# Nanobody substitutions against Protein yippee-like from Testudinidae

Target, Protein yippee-like: MVRLSKPKTFQAYLDNCHRRYSCVHCRAHLANHDDLISKSFQGSQGRAYLFNSVVNVGCGPAEERVLLTGLHAVSDIHCESCKTTLGWKYEQAFESSQKYKEGKYIIELSHMIKDNGWD

Starting nanobody (VHH), numbered sequentially: QVQLVESGGGLVQPGGSLRLSCVDSRSIISINITNWYRQAPGKERELVAALTPDGYTYYADSVKGRFTISRDNAKNTVYLQMRDLKPEDTAVYYCNLQKPYSPRLGPWGQGTQVTVSS

The two are predicted to dock like this:
Amino acid sequence: MVRLSKPKTFQAYLDNCHRRYSCVHCRAHLANHDDLISKSFQGSQGRAYLFNSVVNVGCGPAEERVLLTGLHAVSDIHCESCKTTLGWKYEQAFESSQKYKEGKYIIELSHMIKDNGWD
Amino acid sequence: QVQLVESGGGLVQPGGSLRLSCVDSRSIISINITNWYRQAPGKERELVAALTPDGYTYYADSVKGRFTISRDNAKNTVYLQMRDLKPEDTAVYYCNLQKPYSPRLGPWGQGTQVTVSS
């Protein structure tokens, strides 16, 4: 009889980056510092960082929201491992000056920790 | 705890008008984005109108030209003036505060019922 195992693994690992961000709750890897676009965003709980790409992140449905910078379509994002809320993904920006955000991810600083690989 | 109270709903004939009010007991309407959402039975809640602290307004295409959002800071009140009401405007209407830099919405209140029926 084959032994059944239920490994608890993240979907992806950022093992070869020296500066990474991880989920504050479960330490799943979330983003490589090299994908950081901007530190100049704000979330509901303080500062937020804009990333070009992330890992181990699930998205909710896209919904329209009005921001000071105009209408956007955004999805809430969560850690795929522990389901804690992380921030949002910009699905669409309706103002041309804001289109650089499309396809990019905001993670609120309160939901992540720096993990520089020397744990 | 933020407390928003919606009022001004009711039964109205097609083509009629209603003005909804959203009152905030904590005087934070002037510094936040105020959204009006509506939810018809069996449907998802949808954004109808929004007003930013700097005066930008948004309207859904289905209400553009018929609805006007406005604010009275002295009364801590945001209004949704609805004109030329149609049966498809029938829904529970909710106001919701949103911090200016985040798409996260606040808690939902009880809402106010608008019924457009001949």

None of these binders was made or assayed, so all structures and outcomes are computed predictions.

## Variant 1: S102G

Binder S102, in CDR3, lay against target G43. Glycine here gave a better predicted binder, which became the current lead. G102 only grazed target Q42, L67 and W88, while binder I33 gained contact with target V66 and L68, and binder K99 and P100 lost hydrogen bonds. Serine's hydroxyl may have suited this partly hydrophobic spot poorly.

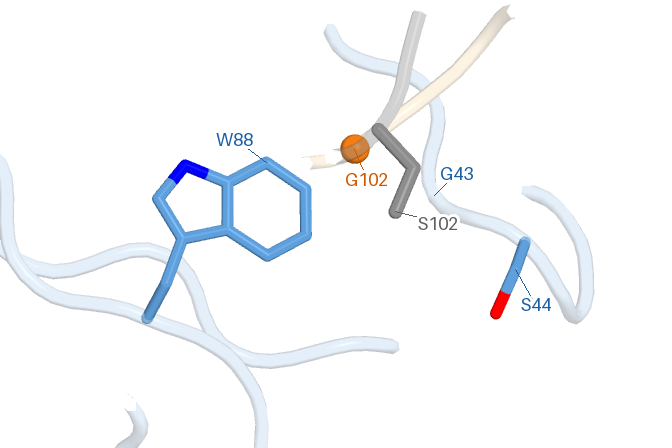
S102G beside target G43, S44 and W88, with the old side chain gray, the new one orange and target residues blue. Dashes in these pictures mark polar contacts in a single prediction; the text counts only contacts that most of the models share.

## Variant 2: L105W

CDR3 residue L105 rested on target R65. Tryptophan in its place was a large predicted loss. No reliable binding arrangement emerged, perhaps because the indole was too bulky to fit beside the arginine.

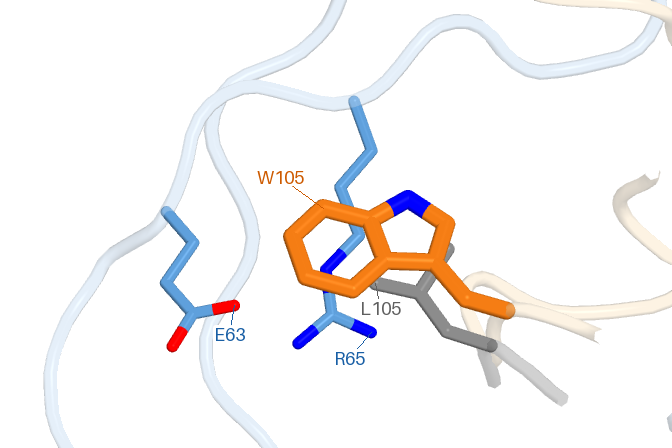
L105W with target E63 and R65.

## Variant 3: I33L

In CDR1, I33 touched target V66, L67 and L68. Predicted binding was reduced with leucine. L33 reached the same residues, so the contacts did not explain the result, although isoleucine's branching may have fitted better.

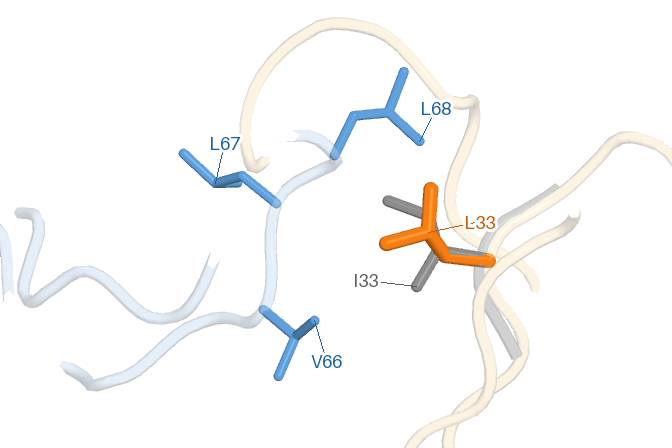
I33L with target V66, L67 and L68.

## Variant 4: Y56L

The ring of Y56, in CDR2, leaned on target V66. The leucine variant was a poorer predicted binder. L56 made no lasting target contact, which may have cost more than a new salt bridge from binder R104 to target E108 returned.

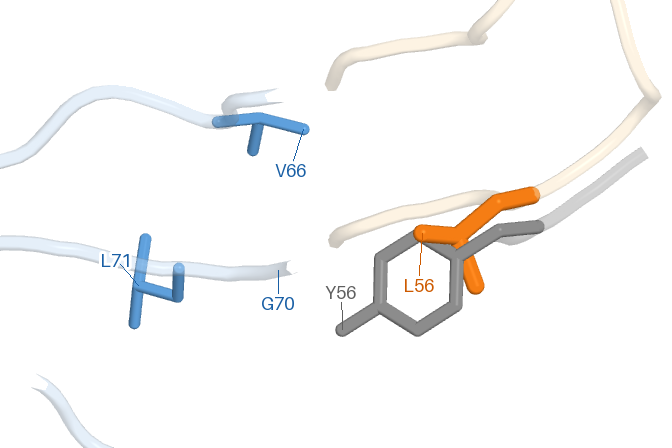
Y56L with target V66, G70 and L71.

## Variant 5: L105Q

Glutamine replaced the leucine lying against target R65. This was predicted to diminish binding. Q105 still touched R65, but binder Y37 lost its hydrogen bond to that arginine. A polar amide probably made a poorer partner for the arginine's aliphatic stem.

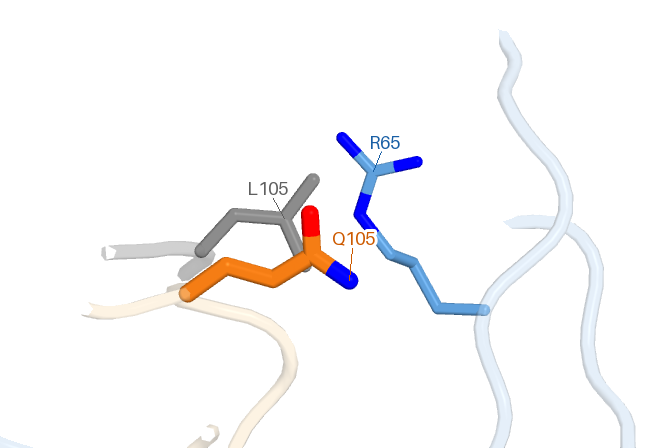
L105Q with target R65.

## Variant 6: G102Y

G102, only lightly in contact with target Q42, L67 and W88, became tyrosine. The variant scored far below the current lead in predicted binding. Y102 met target G43, S44 and W88 and hydrogen-bonded to E108, but binder I33 lost target V66 and L68, and binder Y37 lost its bond to target R65. Accommodating the ring may have displaced the rest of the interface.

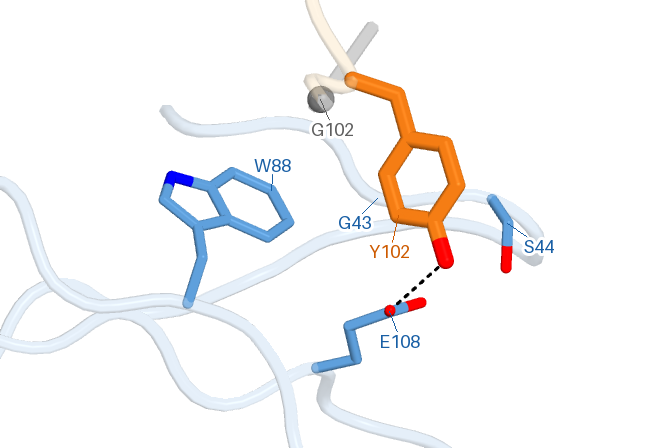
G102Y with target G43, S44, W88 and E108.

## Variant 7: Y56K, G102V, P103A

Binder Y56 touched target V66, and G102 skimmed Q42, L67 and W88. Binder P103 contacted target R65, V74 and W88, with a backbone hydrogen bond to R65. Together the substitutions improved predicted binding, and all were carried into the new lead.

V102 nestled against target Q42, G43 and W88. A103 kept the backbone bond and touched target L67, V74 and W88, while K56 had no stable contact. In the framework, binder R45 formed a salt bridge with target E63, and binder Y37 moved its hydrogen bond from target R65 to the E64 backbone. Compact nonpolar residues plausibly suited the surface around W88, but no substitution could be credited alone.

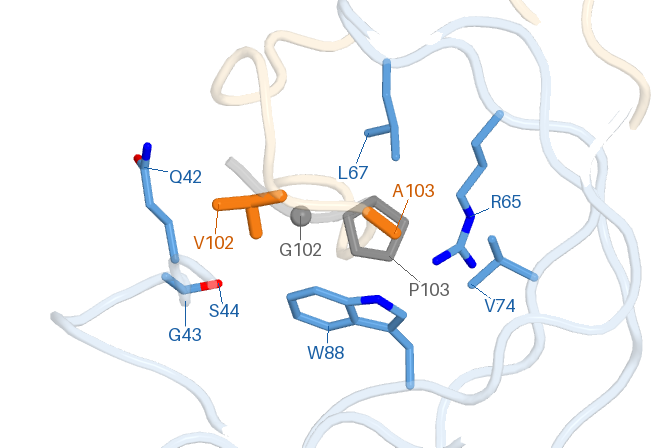
P103A and G102V with target Q42, G43, S44, R65, L67, V74 and W88.

## Variant 8: A50I, Y58T, L105F

In CDR2, A50 touched target V66, while Y58 hydrogen-bonded to E64 and covered V66 and L71. Binder L105 adjoined target R65. Predicted binding was sharply reduced, and the complex could not be modelled with confidence. Crowding at 50 or 105, or lost reach at 58, could have been responsible.

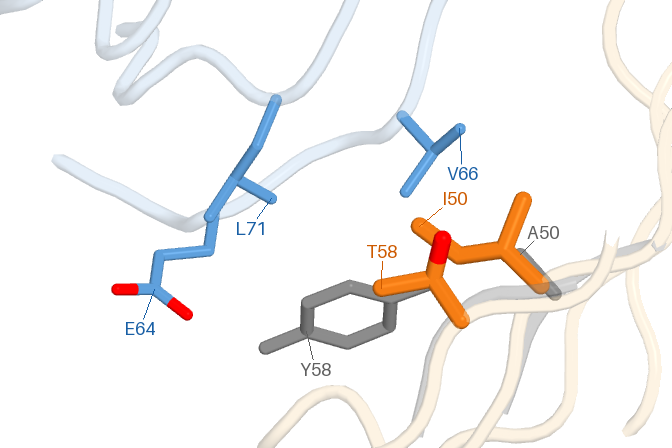
Y58T and A50I laid onto the earlier design's pose, with target E64, V66 and L71.

## Variant 9: D54E, Y101W, L105F

Binder D54 brushed target L68, Y101 lay across Q42, L68 and T69, and L105 met R65. The result was a much poorer predicted binder. E54 and F105 kept similar contacts, but W101 lost target T69 and binder V102 lost target Q42. Larger rings may have unsettled CDR3, though these modest changes hardly explained so large a drop.

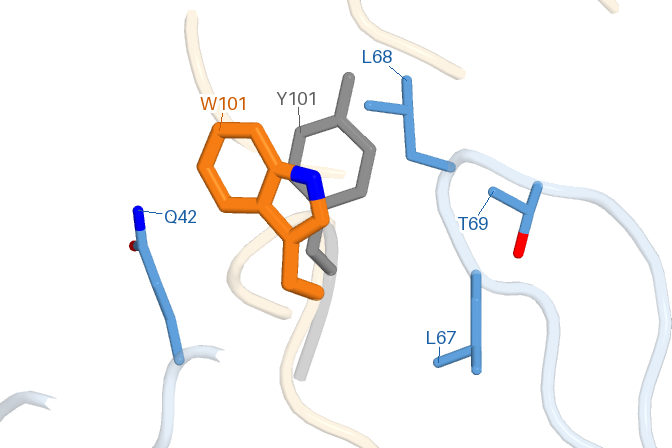
Y101W with target Q42, L67, L68 and T69.

## Variant 10: Y58I, V102F, L105E

These substitutions replaced the binder's contacts with target E64, V66 and L71 (Y58), Q42, G43 and W88 (V102), and R65 (L105). They brought a large predicted loss and left the binding geometry uncertain. Phenylalanine at 102 may have been too big, as tyrosine seemed to be, but its effect was not isolated.

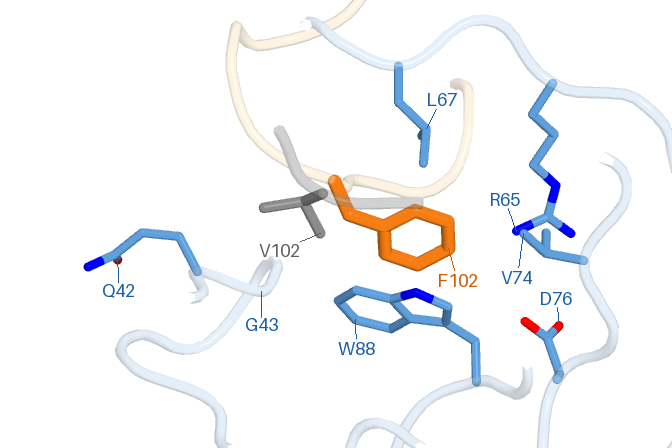
V102F with target Q42, G43, R65, L67, V74, D76 and W88.

## Variant 11: D54Q, Y58A, R104N

Binder D54 grazed target L68, and Y58 engaged E64, V66 and L71. Binder R104 lay along target T85 and W88 and formed a salt bridge with E108. This set was predicted to diminish binding greatly. Q54 changed little, but A58 scarcely reached V66 and N104 kept only W88. Shortening both long side chains probably gave up too much packing and polar bonding.

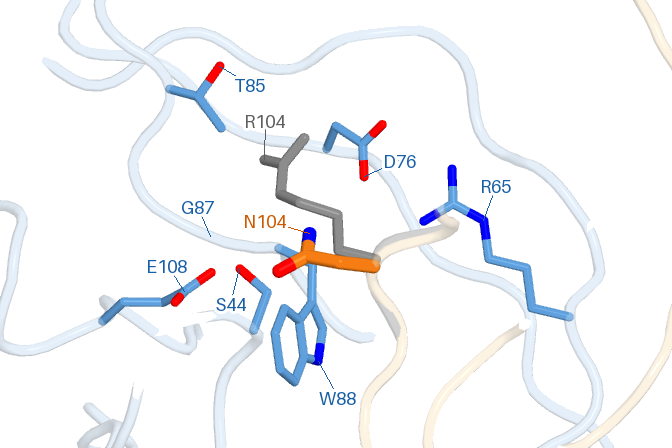
R104N with target S44, R65, D76, T85, G87, W88 and E108.

## Variant 12: T52N, K99R, R104V

Binder T52 lightly touched target V66 and L68, K99 hydrogen-bonded to the S44 backbone, and R104 engaged T85, W88 and E108. The variant scored below the current lead in predicted binding. N52 settled against target L68 and R99 added a bond to the G43 backbone, but V104 retained only W88. The missing salt bridge may have outweighed those additions.

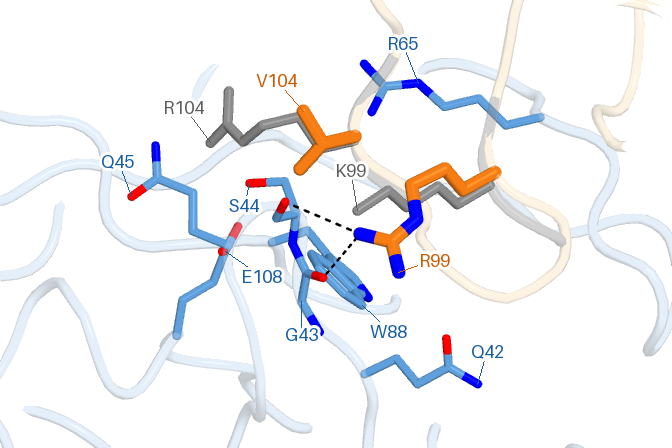
R104V and K99R with target Q42, G43, S44, Q45, R65, W88 and E108.

## Variant 13: I28L

I28, in CDR1, had no persistent contact with the target. Predicted binding was essentially unchanged with leucine, and the current lead stayed. L28 also remained clear of the target, which likely explained the indifference.

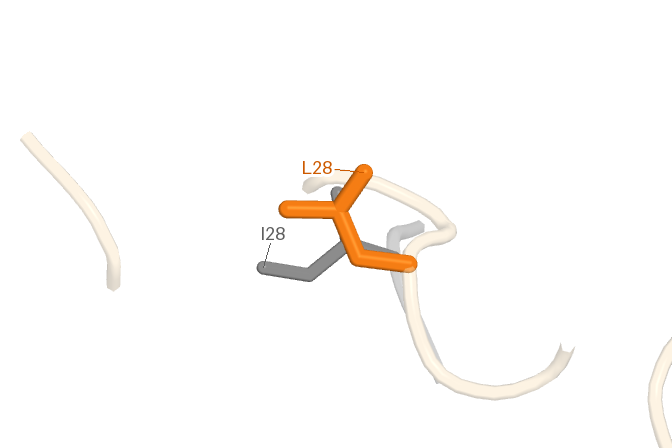
I28L, with no target residue close enough to draw.

## Variant 14: Y58K

Lysine replaced the tyrosine that hydrogen-bonded to target E64 and covered V66 and L71. Predicted binding was about the same, and the substitution was not kept. K58 lost the hydrogen bond but still touched V66 and L71. Its long aliphatic stem may have stood in for the ring, with its charge compatible with nearby E64.

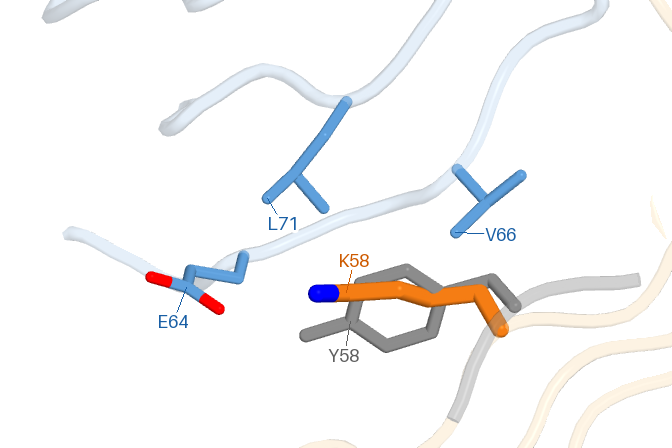
Y58K with target E64, V66 and L71.

## Variant 15: Q98S

CDR3 residue Q98 hydrogen-bonded to the backbone of target V66. Serine was predicted to boost binding, and this variant became the current lead. S98 gave up the bond and only brushed V66, so the contacts did not account for the gain. A smaller side chain may have eased crowding.

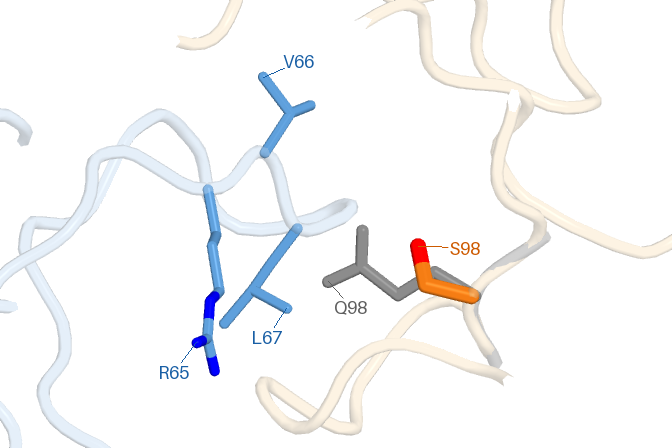
Q98S with target R65, V66 and L67.

## Variant 16: A50T, Y58N, Y101S

Binder A50 and Y58 shared target V66, with Y58 also reaching E64 and L71, while Y101 spanned Q42, L68 and T69. The combination was a far poorer predicted binder, with no dependable placement on the target. Small polar replacements for both tyrosines probably removed too much hydrophobic contact.

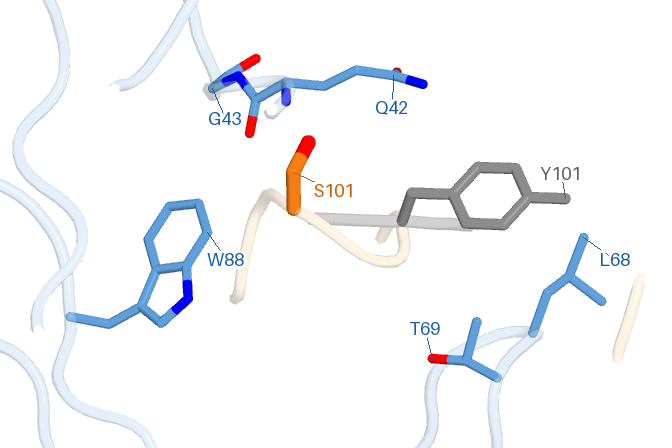
Y101S laid onto the earlier design's pose, with target Q42, G43, L68, T69 and W88.

## Variant 17: Y58R, P100G, L105P

Binder Y58 met target E64, V66 and L71, and L105 met R65. Binder P100 rested on target L68, sharing a backbone-to-backbone hydrogen bond with it. A large predicted loss followed, and no trustworthy complex was obtained. Removing one proline and introducing another may have reshaped CDR3, although R58 could also have contributed.

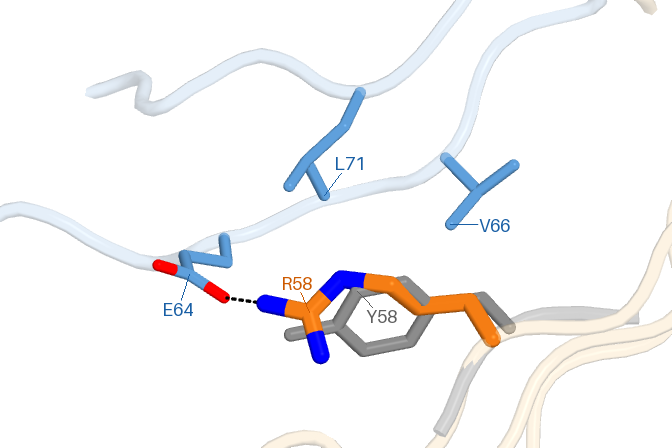
Y58R with target E64, V66 and L71.

## Variant 18: V102S, A103P, L105S

Binder V102 touched target Q42, G43 and W88, A103 engaged R65, L67, V74 and W88, and L105 adjoined R65. Predicted binding was greatly reduced. P103 kept those partners, but S102 held only G43 and S105 merely skimmed E63 and R65. Binder R104 also lost a salt bridge with target D76. The serines likely offered too little nonpolar surface.

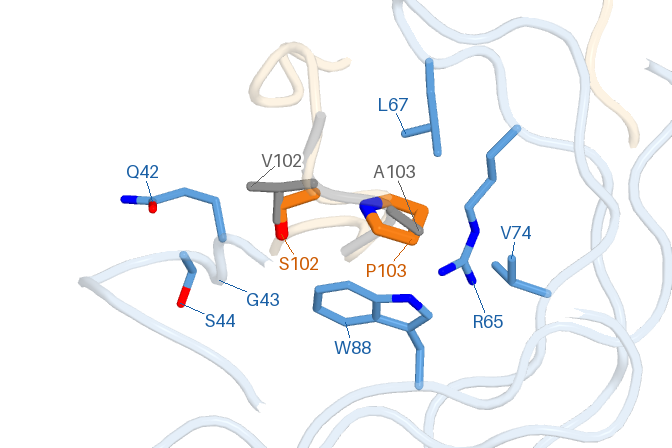
A103P and V102S with target Q42, G43, S44, R65, L67, V74 and W88.

## Variant 19: I33L, Y58W, Y101H

Binder I33 contacted target V66 and L67, Y58 met E64, V66 and L71, and Y101 met Q42, L68 and T69. This variant scored far below the current lead in predicted binding. L33 traded V66 for L68, W58 lost the E64 hydrogen bond, and H101 kept only Q42. I33L had been unfavorable alone, and the other losses may have compounded it.

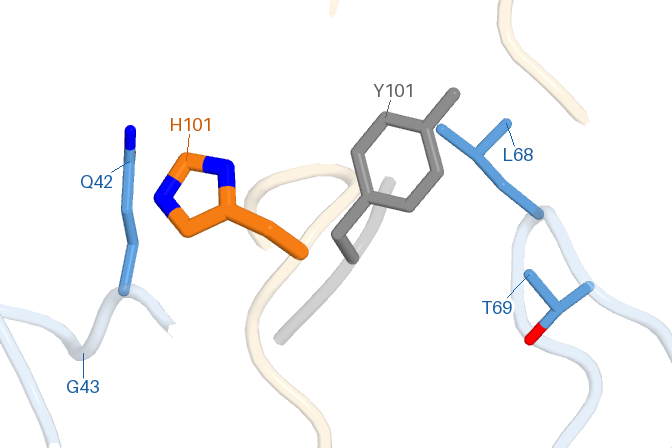
Y101H with target Q42, G43, L68 and T69.

## The final design and what the target favors

Variant 15 was the best overall and a far better predicted binder than the start. It carried Y56K, Q98S, S102V and P103A.

Final sequence: QVQLVESGGGLVQPGGSLRLSCVDSRSIISINITNWYRQAPGKERELVAALTPDGKTYYADSVKGRFTISRDNAKNTVYLQMRDLKPEDTAVYYCNLSKPYVARLGPWGQGTQVTVSS

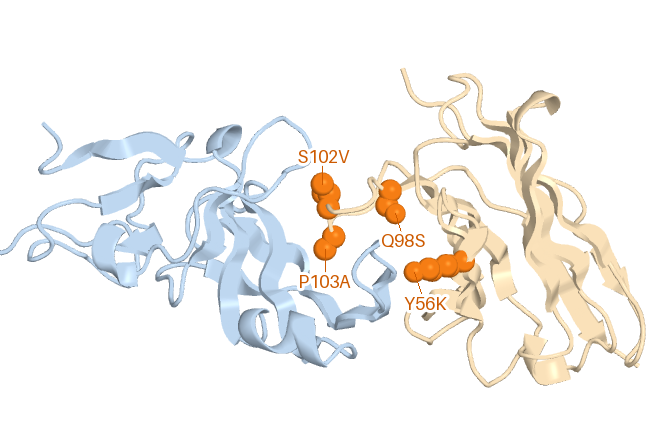
The final complex, target pale blue and binder pale orange, with side chains that differ from the start as orange spheres.

The predictions favored hydrophobic cover for target V66, L67, L68 and L71, supplied by binder I33, A50, T52, Y58, P100 and Y101. Isoleucine was preferred to leucine at 33, and lysine was tolerated at 58. Serine beat glutamine at 98, while binder K99, P100 and A103 anchored CDR3 through hydrogen bonds to target S44, L68 and R65.

Around target W88, the models favored compact nonpolar residues at binder 102 and 103, with arginine at 104 able to reach target D76 or E108. Leucine at 105 suited target R65, and framework Y37 and R45 engaged target E63 and E64.

The predictions argued against large rings at 102 or 105 and polar replacements at 105. Shortening binder 58, 101 or 104 also looked unfavorable, though that evidence came only from combined substitutions.